Researcher: The target is a bacteriocin immunity protein from Streptococcus.

Target sequence: MLPKVDHEEKALNLLYDLILNPEVSQAERDLLVEAKNLIEKGDDILPVFNRLLGQLRPFVINRSMTKPVSDFYLKAMTRPASDQKFWGLIYAAWIFSMK

Starting binder: SSEKEKRRREAVRIVKAVTKNVEYARRKLIKAIKAGDGKEARKDLRDLIQAIENLFATVLLLIIRAEEEEN

Co-folded model of the target and the binder:
Amino acid sequence: MLPKVDHEEKALNLLYDLILNPEVSQAERDLLVEAKNLIEKGDDILPVFNRLLGQLRPFVINRSMTKPVSDFYLKAMTRPASDQKFWGLIYAAWIFSMK
Amino acid sequence: SSEKEKRRREAVRIVKAVTKNVEYARRKLIKAIKAGDGKEARKDLRDLIQAIENLFATVLLLIIRAEEEEN
């Protein structure tokens, strides 16, 4: 039986990898930190990531999205949104694709 | 070059994936309307709008990357 903490840890590690990347802009970093704080507070991972992706969308439109964030954004877009539990698989896939 | 072709195939794959998400969201909305479930329909409409915005932003991001590659 897998503990609930394992899914939260994977989500936080994904966010920390982006937050600690010096190429990420401060504006992007602030949004990533907000998402991290919500997950640490116990909010559901799927809604938090969906909100984050929406908050990052203007950076695409304004052509200001940095490469690490754009890699994350595109990977998140290639996953089906049909299954709430599917976002747990995104964390595993992201960990395996660590640069 | 072979790298450009690889990136083009990946871009097509991404667009297909986000398009499937739009189609899925559309089907869920239609199902909720047919069932008369107003609460589910409002949620499904919100999800459809978000999927469309994701598709638009994803295509734009891929165009931006292609432009940067050409320069």

Modeller: Every structure and binding outcome here is computed, with no measurement behind it.

Researcher: Does replacing the binder's asparagine 54 with tryptophan cost any predicted binding?

Modeller: Yes, predicted binding falls. Asn54, on the second helix, hydrogen-bonds to target Arg57 and touches Met77. Tryptophan keeps Met77 and reaches Asn50, but that apparently cannot repay the lost bond.

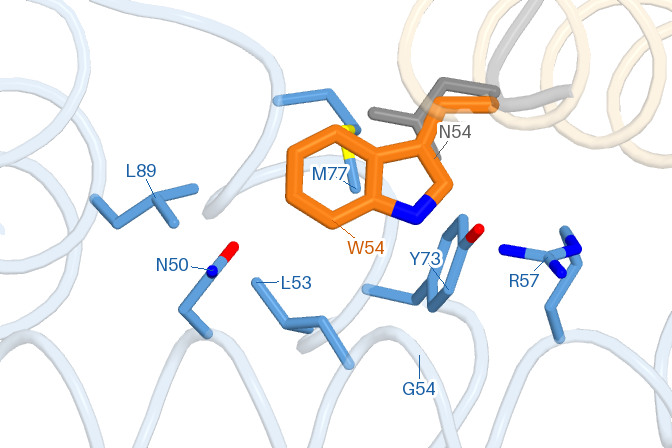
Asparagine 54 to tryptophan near target Asn50, Arg57 and Met77, with the old side chain gray, the new orange and the target blue. Only one of the repeated predictions is pictured each time, with dashes for its possible hydrogen bonds; the discussion ignores those that don't recur across predictions.

Researcher: Assess whether alanine 51 to tyrosine, on the same helix, damages binding.

Modeller: It doesn't; modelled binding improves. Alanine makes no lasting contact, whereas tyrosine reaches Ala81 in a target loop, probably burying more surface. This becomes the parent sequence.

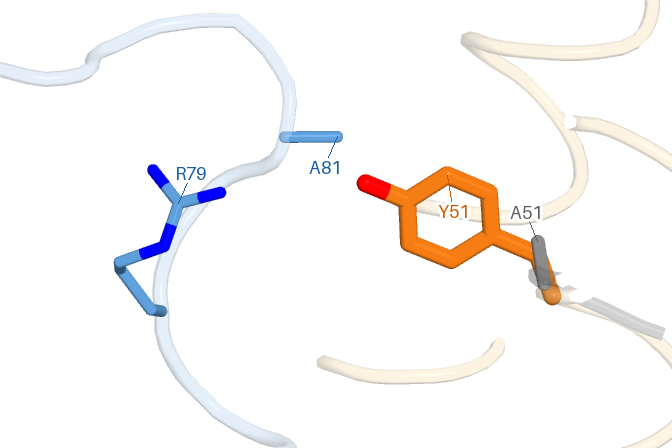
Alanine 51 to tyrosine, with target Arg79 and Ala81.

Researcher: How should alanine 57 to glutamate rank against that parent?

Modeller: Below it in predicted binding. Alanine rests against target Arg57 and Tyr73; glutamate forms a salt bridge with the first and a hydrogen bond with the second. Other contacts shift, with binder Glu53 no longer lying against Arg57. Partly burying a charge may cost more than these bonds return.

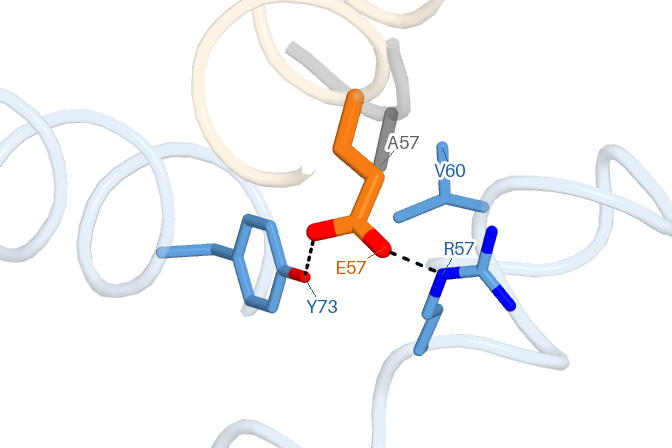
Alanine 57 to glutamate, with target Arg57, Val60 and Tyr73.

Researcher: Is leucine 61 to alanine expected to increase affinity?

Modeller: No, a decrease is expected. This second-helix leucine touches target Val60, Ser70 and Leu74. Alanine loses Ser70, and binder Arg65 loses its bonds to Ser70 and Asp71. Leucine's bulk probably helps seat this end of the helix.

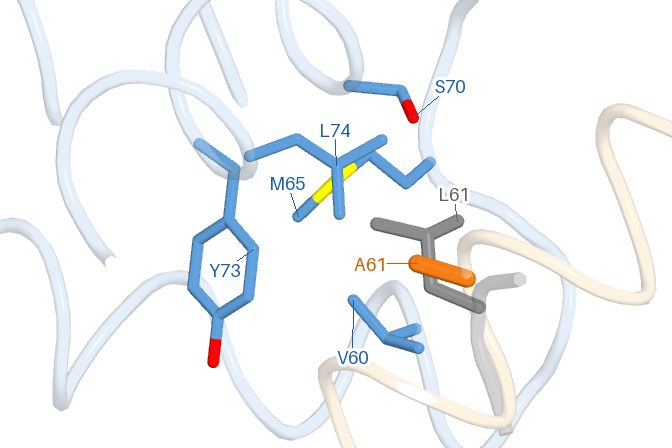
Leucine 61 to alanine, with target Val60, Ser70 and Leu74.

Researcher: Does alanine 17 to serine, on the first helix, cost us anything?

Modeller: Yes, computed binding weakens. Both residues touch target Thr78, but binder Ile14 loses Thr78 and Asn21 loses Pro80, although Ala57 gains target Val60. A hydroxyl may sit poorly in this close fit.

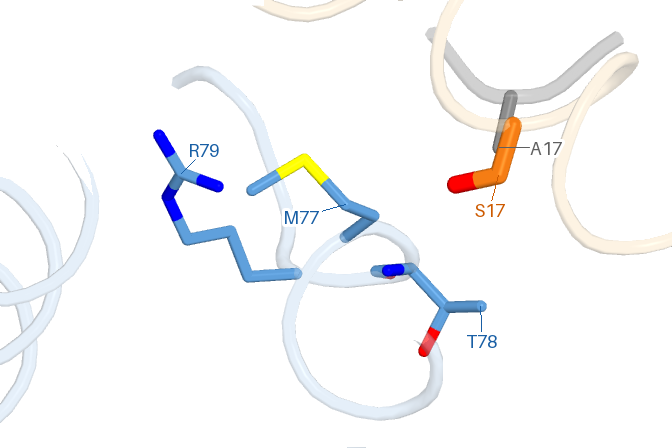
Alanine 17 to serine, with target Met77, Thr78 and Arg79.

Researcher: Assess whether arginine 13 to tyrosine, one turn earlier, does damage.

Modeller: It doesn't; predicted binding is about the same. Arginine only grazes target Thr78, and tyrosine's fuller contact brings no evident benefit. The parent sequence keeps arginine.

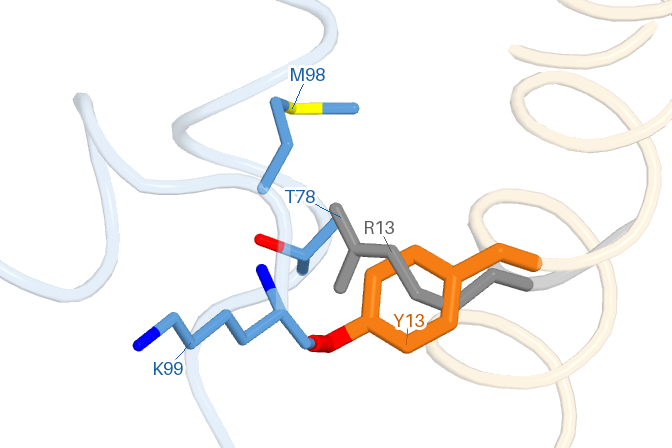
Arginine 13 to tyrosine, with target Thr78, Met98 and Lys99.

Researcher: Where should alanine 57 to phenylalanine rank?

Modeller: Above the parent sequence in the predictions, so it is carried forward. The ring keeps target Arg57 and trades Tyr73 for Val60 and Ile61. Binder Leu61 gains Met65 and Tyr73, and Ile64 gains Val60. Given the glutamate result, this patch seems to prefer hydrophobic bulk to charge pairing.

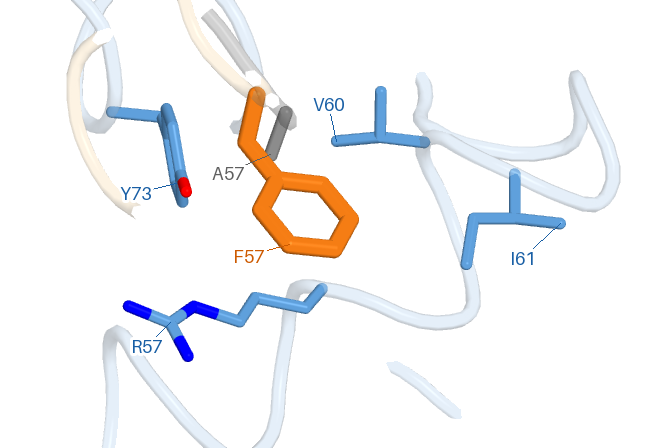
Alanine 57 to phenylalanine, with target Arg57, Val60, Ile61 and Tyr73.

Researcher: Is isoleucine 64 to threonine, late in the second helix, expected to raise affinity?

Modeller: No, little change is expected. Isoleucine touches target Val60 and Arg63; the smaller threonine keeps only Arg63, and binder Arg65 loses its bond to Ser70. This parent seems to tolerate both losses, and isoleucine stays.

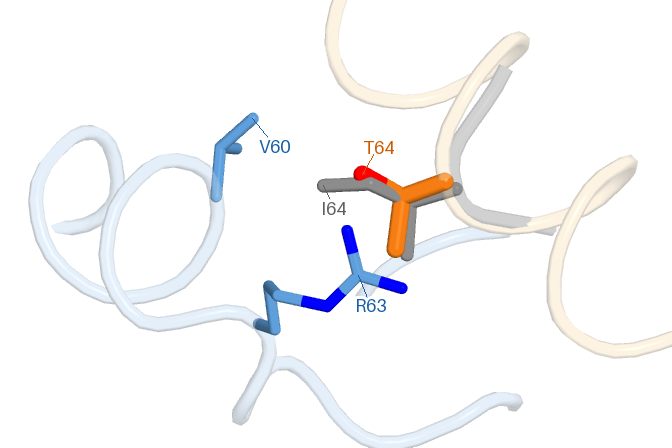
Isoleucine 64 to threonine, with target Val60 and Arg63.

Researcher: With Tyr51 and Phe57 in place, does asparagine 54 to tryptophan cost binding?

Modeller: Yes, the predicted loss is large. Tryptophan again touches target Asn50 and Met77 while giving up the hydrogen bond to Arg57, and binder Glu53 no longer lies against that arginine. Both results suggest the site suits a compact polar partner.

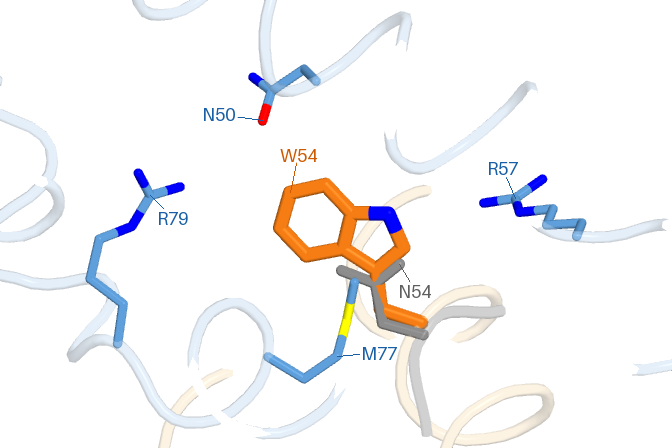
Asparagine 54 to tryptophan, with target Asn50, Arg57, Met77 and Arg79.

Researcher: Assess whether leucine 62 to lysine, on the second helix, damages binding.

Modeller: It does; modelled binding suffers badly. Both touch target Leu74, but binder Leu61 loses Met65 and Tyr73, and Arg65 loses its Ser70 bond. A charge beside the hydrophobic Leu74 plausibly unsettles the surrounding fit.

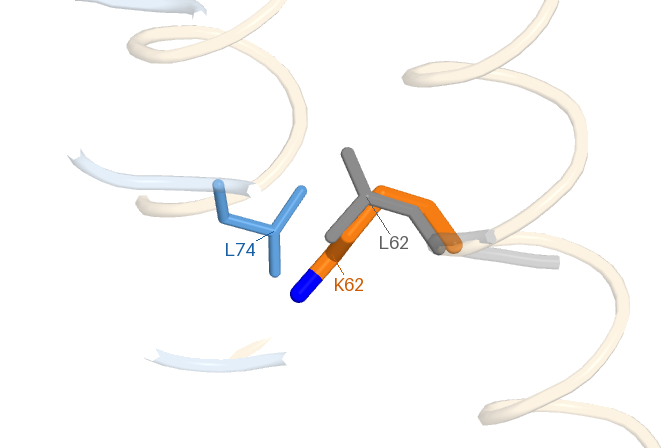
Leucine 62 to lysine, with target Leu74.

Researcher: How should tyrosine 51 to glutamine rank?

Modeller: Far below the parent sequence in predicted binding. Tyrosine lies against target Ala81, which glutamine only brushes. As with alanine, the missing ring seems to matter.

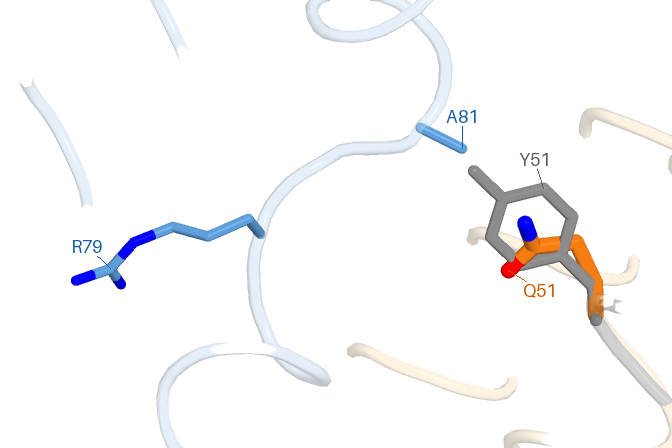
Tyrosine 51 to glutamine, with target Arg79 and Ala81.

Researcher: Should we expect higher affinity from lysine 6 to arginine?

Modeller: No, it is expected to stay about level. Early in the first helix, neither residue makes steady target contact, and the charge is conserved. Lysine stays.

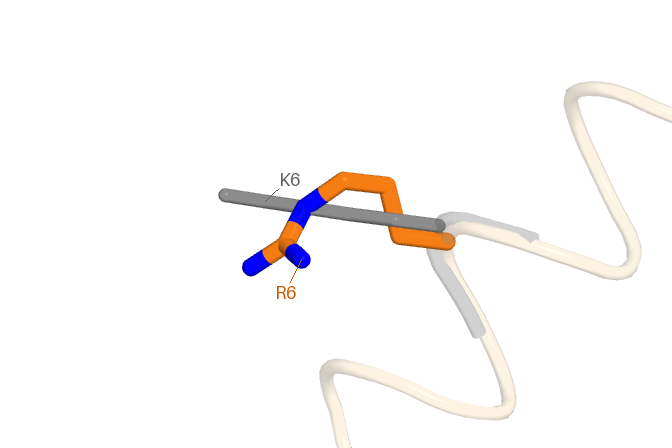
Lysine 6 to arginine, with no target residue close enough to draw.

Researcher: Does asparagine 21 to serine, on that helix, cost anything?

Modeller: Yes, a great deal of predicted binding. Asparagine hydrogen-bonds to the backbone of target Arg79 and Ala81 and nestles against Pro80. Serine merely skims that loop, probably being too short to make those bonds. Binder Glu53 also loses its close fit against target Arg57.

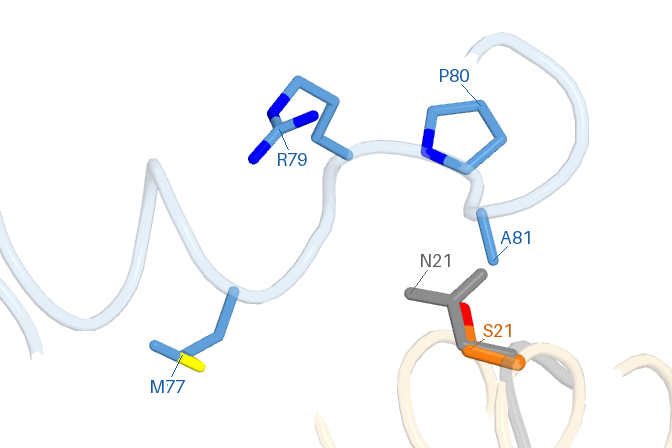
Asparagine 21 to serine, with target Met77, Arg79, Pro80 and Ala81.

Researcher: Assess whether phenylalanine 56 to alanine, on the second helix, harms binding.

Modeller: It doesn't; computed binding improves, and this variant becomes the parent sequence. Neither residue steadily touches the target, so the contacts don't explain the gain.

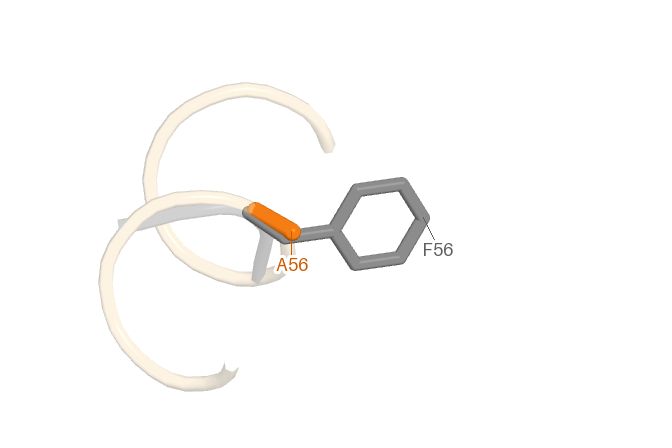
Phenylalanine 56 to alanine, with no target residue close enough to draw.

Researcher: How should isoleucine 64 to aspartate rank?

Modeller: Far below the parent sequence, by prediction. Aspartate keeps target Arg63, without a salt bridge, and loses Val60, while binder Asn21 gains a bond to Met77's backbone. Threonine loses Val60 too and is tolerated, so the charge or aspartate's poor helix-forming tendency may be responsible.

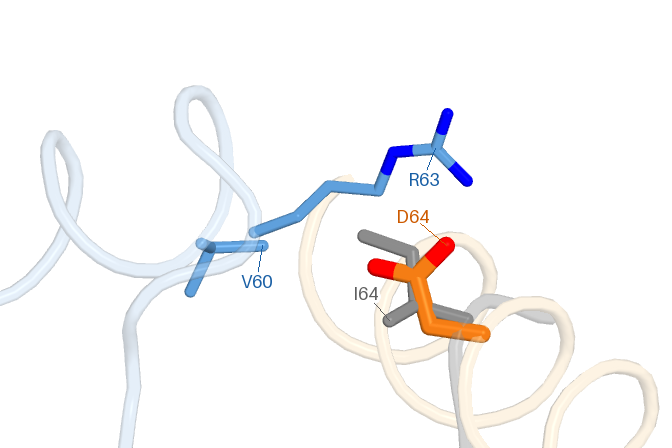
Isoleucine 64 to aspartate, with target Val60 and Arg63.

Researcher: With Ala56 present, is isoleucine 64 to threonine expected to increase affinity?

Modeller: No, a decrease is expected. As before, threonine keeps target Arg63 but loses Val60, and binder Arg65 loses its Ser70 bond. Now binder Leu61 loses Val60 as well, which may explain why a previously neutral replacement hurts.

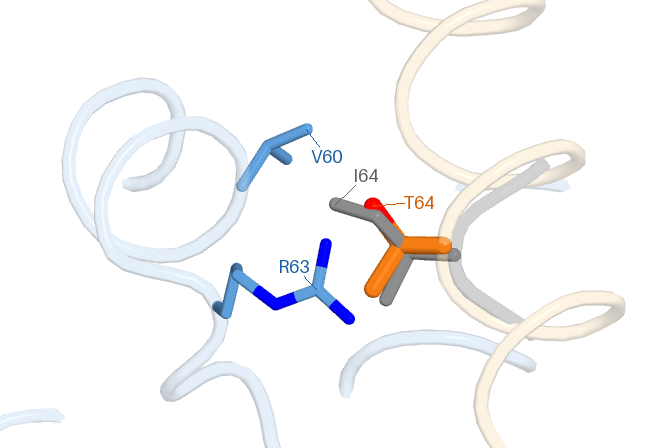
Isoleucine 64 to threonine in the Ala56 parent, with target Val60 and Arg63.

Researcher: Which design is best overall?

Modeller: The one combining alanine 51 to tyrosine, phenylalanine 56 to alanine and alanine 57 to phenylalanine. It is predicted to bind far better than the starting design, with a confidently modelled interface.

Final binder: SSEKEKRRREAVRIVKAVTKNVEYARRKLIKAIKAGDGKEARKDLRDLIQYIENLAFTVLLLIIRAEEEEN

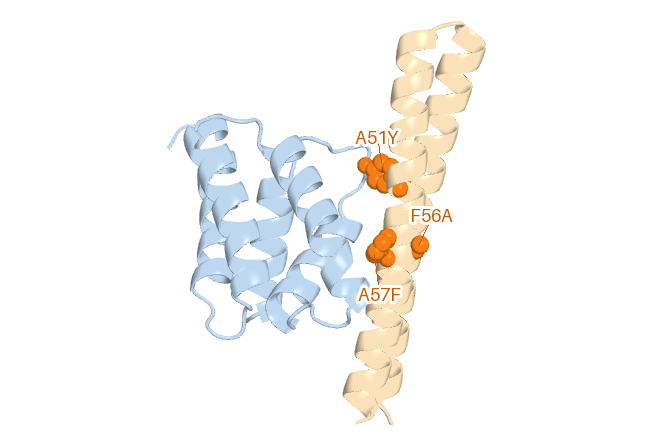
The whole final complex, with the target pale blue, the binder pale orange and the changed side chains as orange spheres.

Researcher: What does this target want from a binder?

Modeller: The predictions favor hydrophobic side chains along the second helix: Phe57 against target Val60 and Ile61, Leu61 spanning Val60, Tyr73 and Leu74, Leu62 on Leu74, and Ile64 on Val60. They favor binder Asn54 bonding to target Arg57, and Asn21 bonding to the backbone of the target's Arg79 to Ala81 loop, with the Tyr51 ring alongside. Alanine is preferred to serine at binder position 17 and, for unclear reasons, to phenylalanine at 56.

They disfavor charges at binder positions 57, 62 and 64, shrinking Leu61 or Tyr51, and trading either asparagine's hydrogen bonds for a bulky ring or a shorter side chain. Threonine at 64 is risky, since its predicted cost depends on the rest of the binder.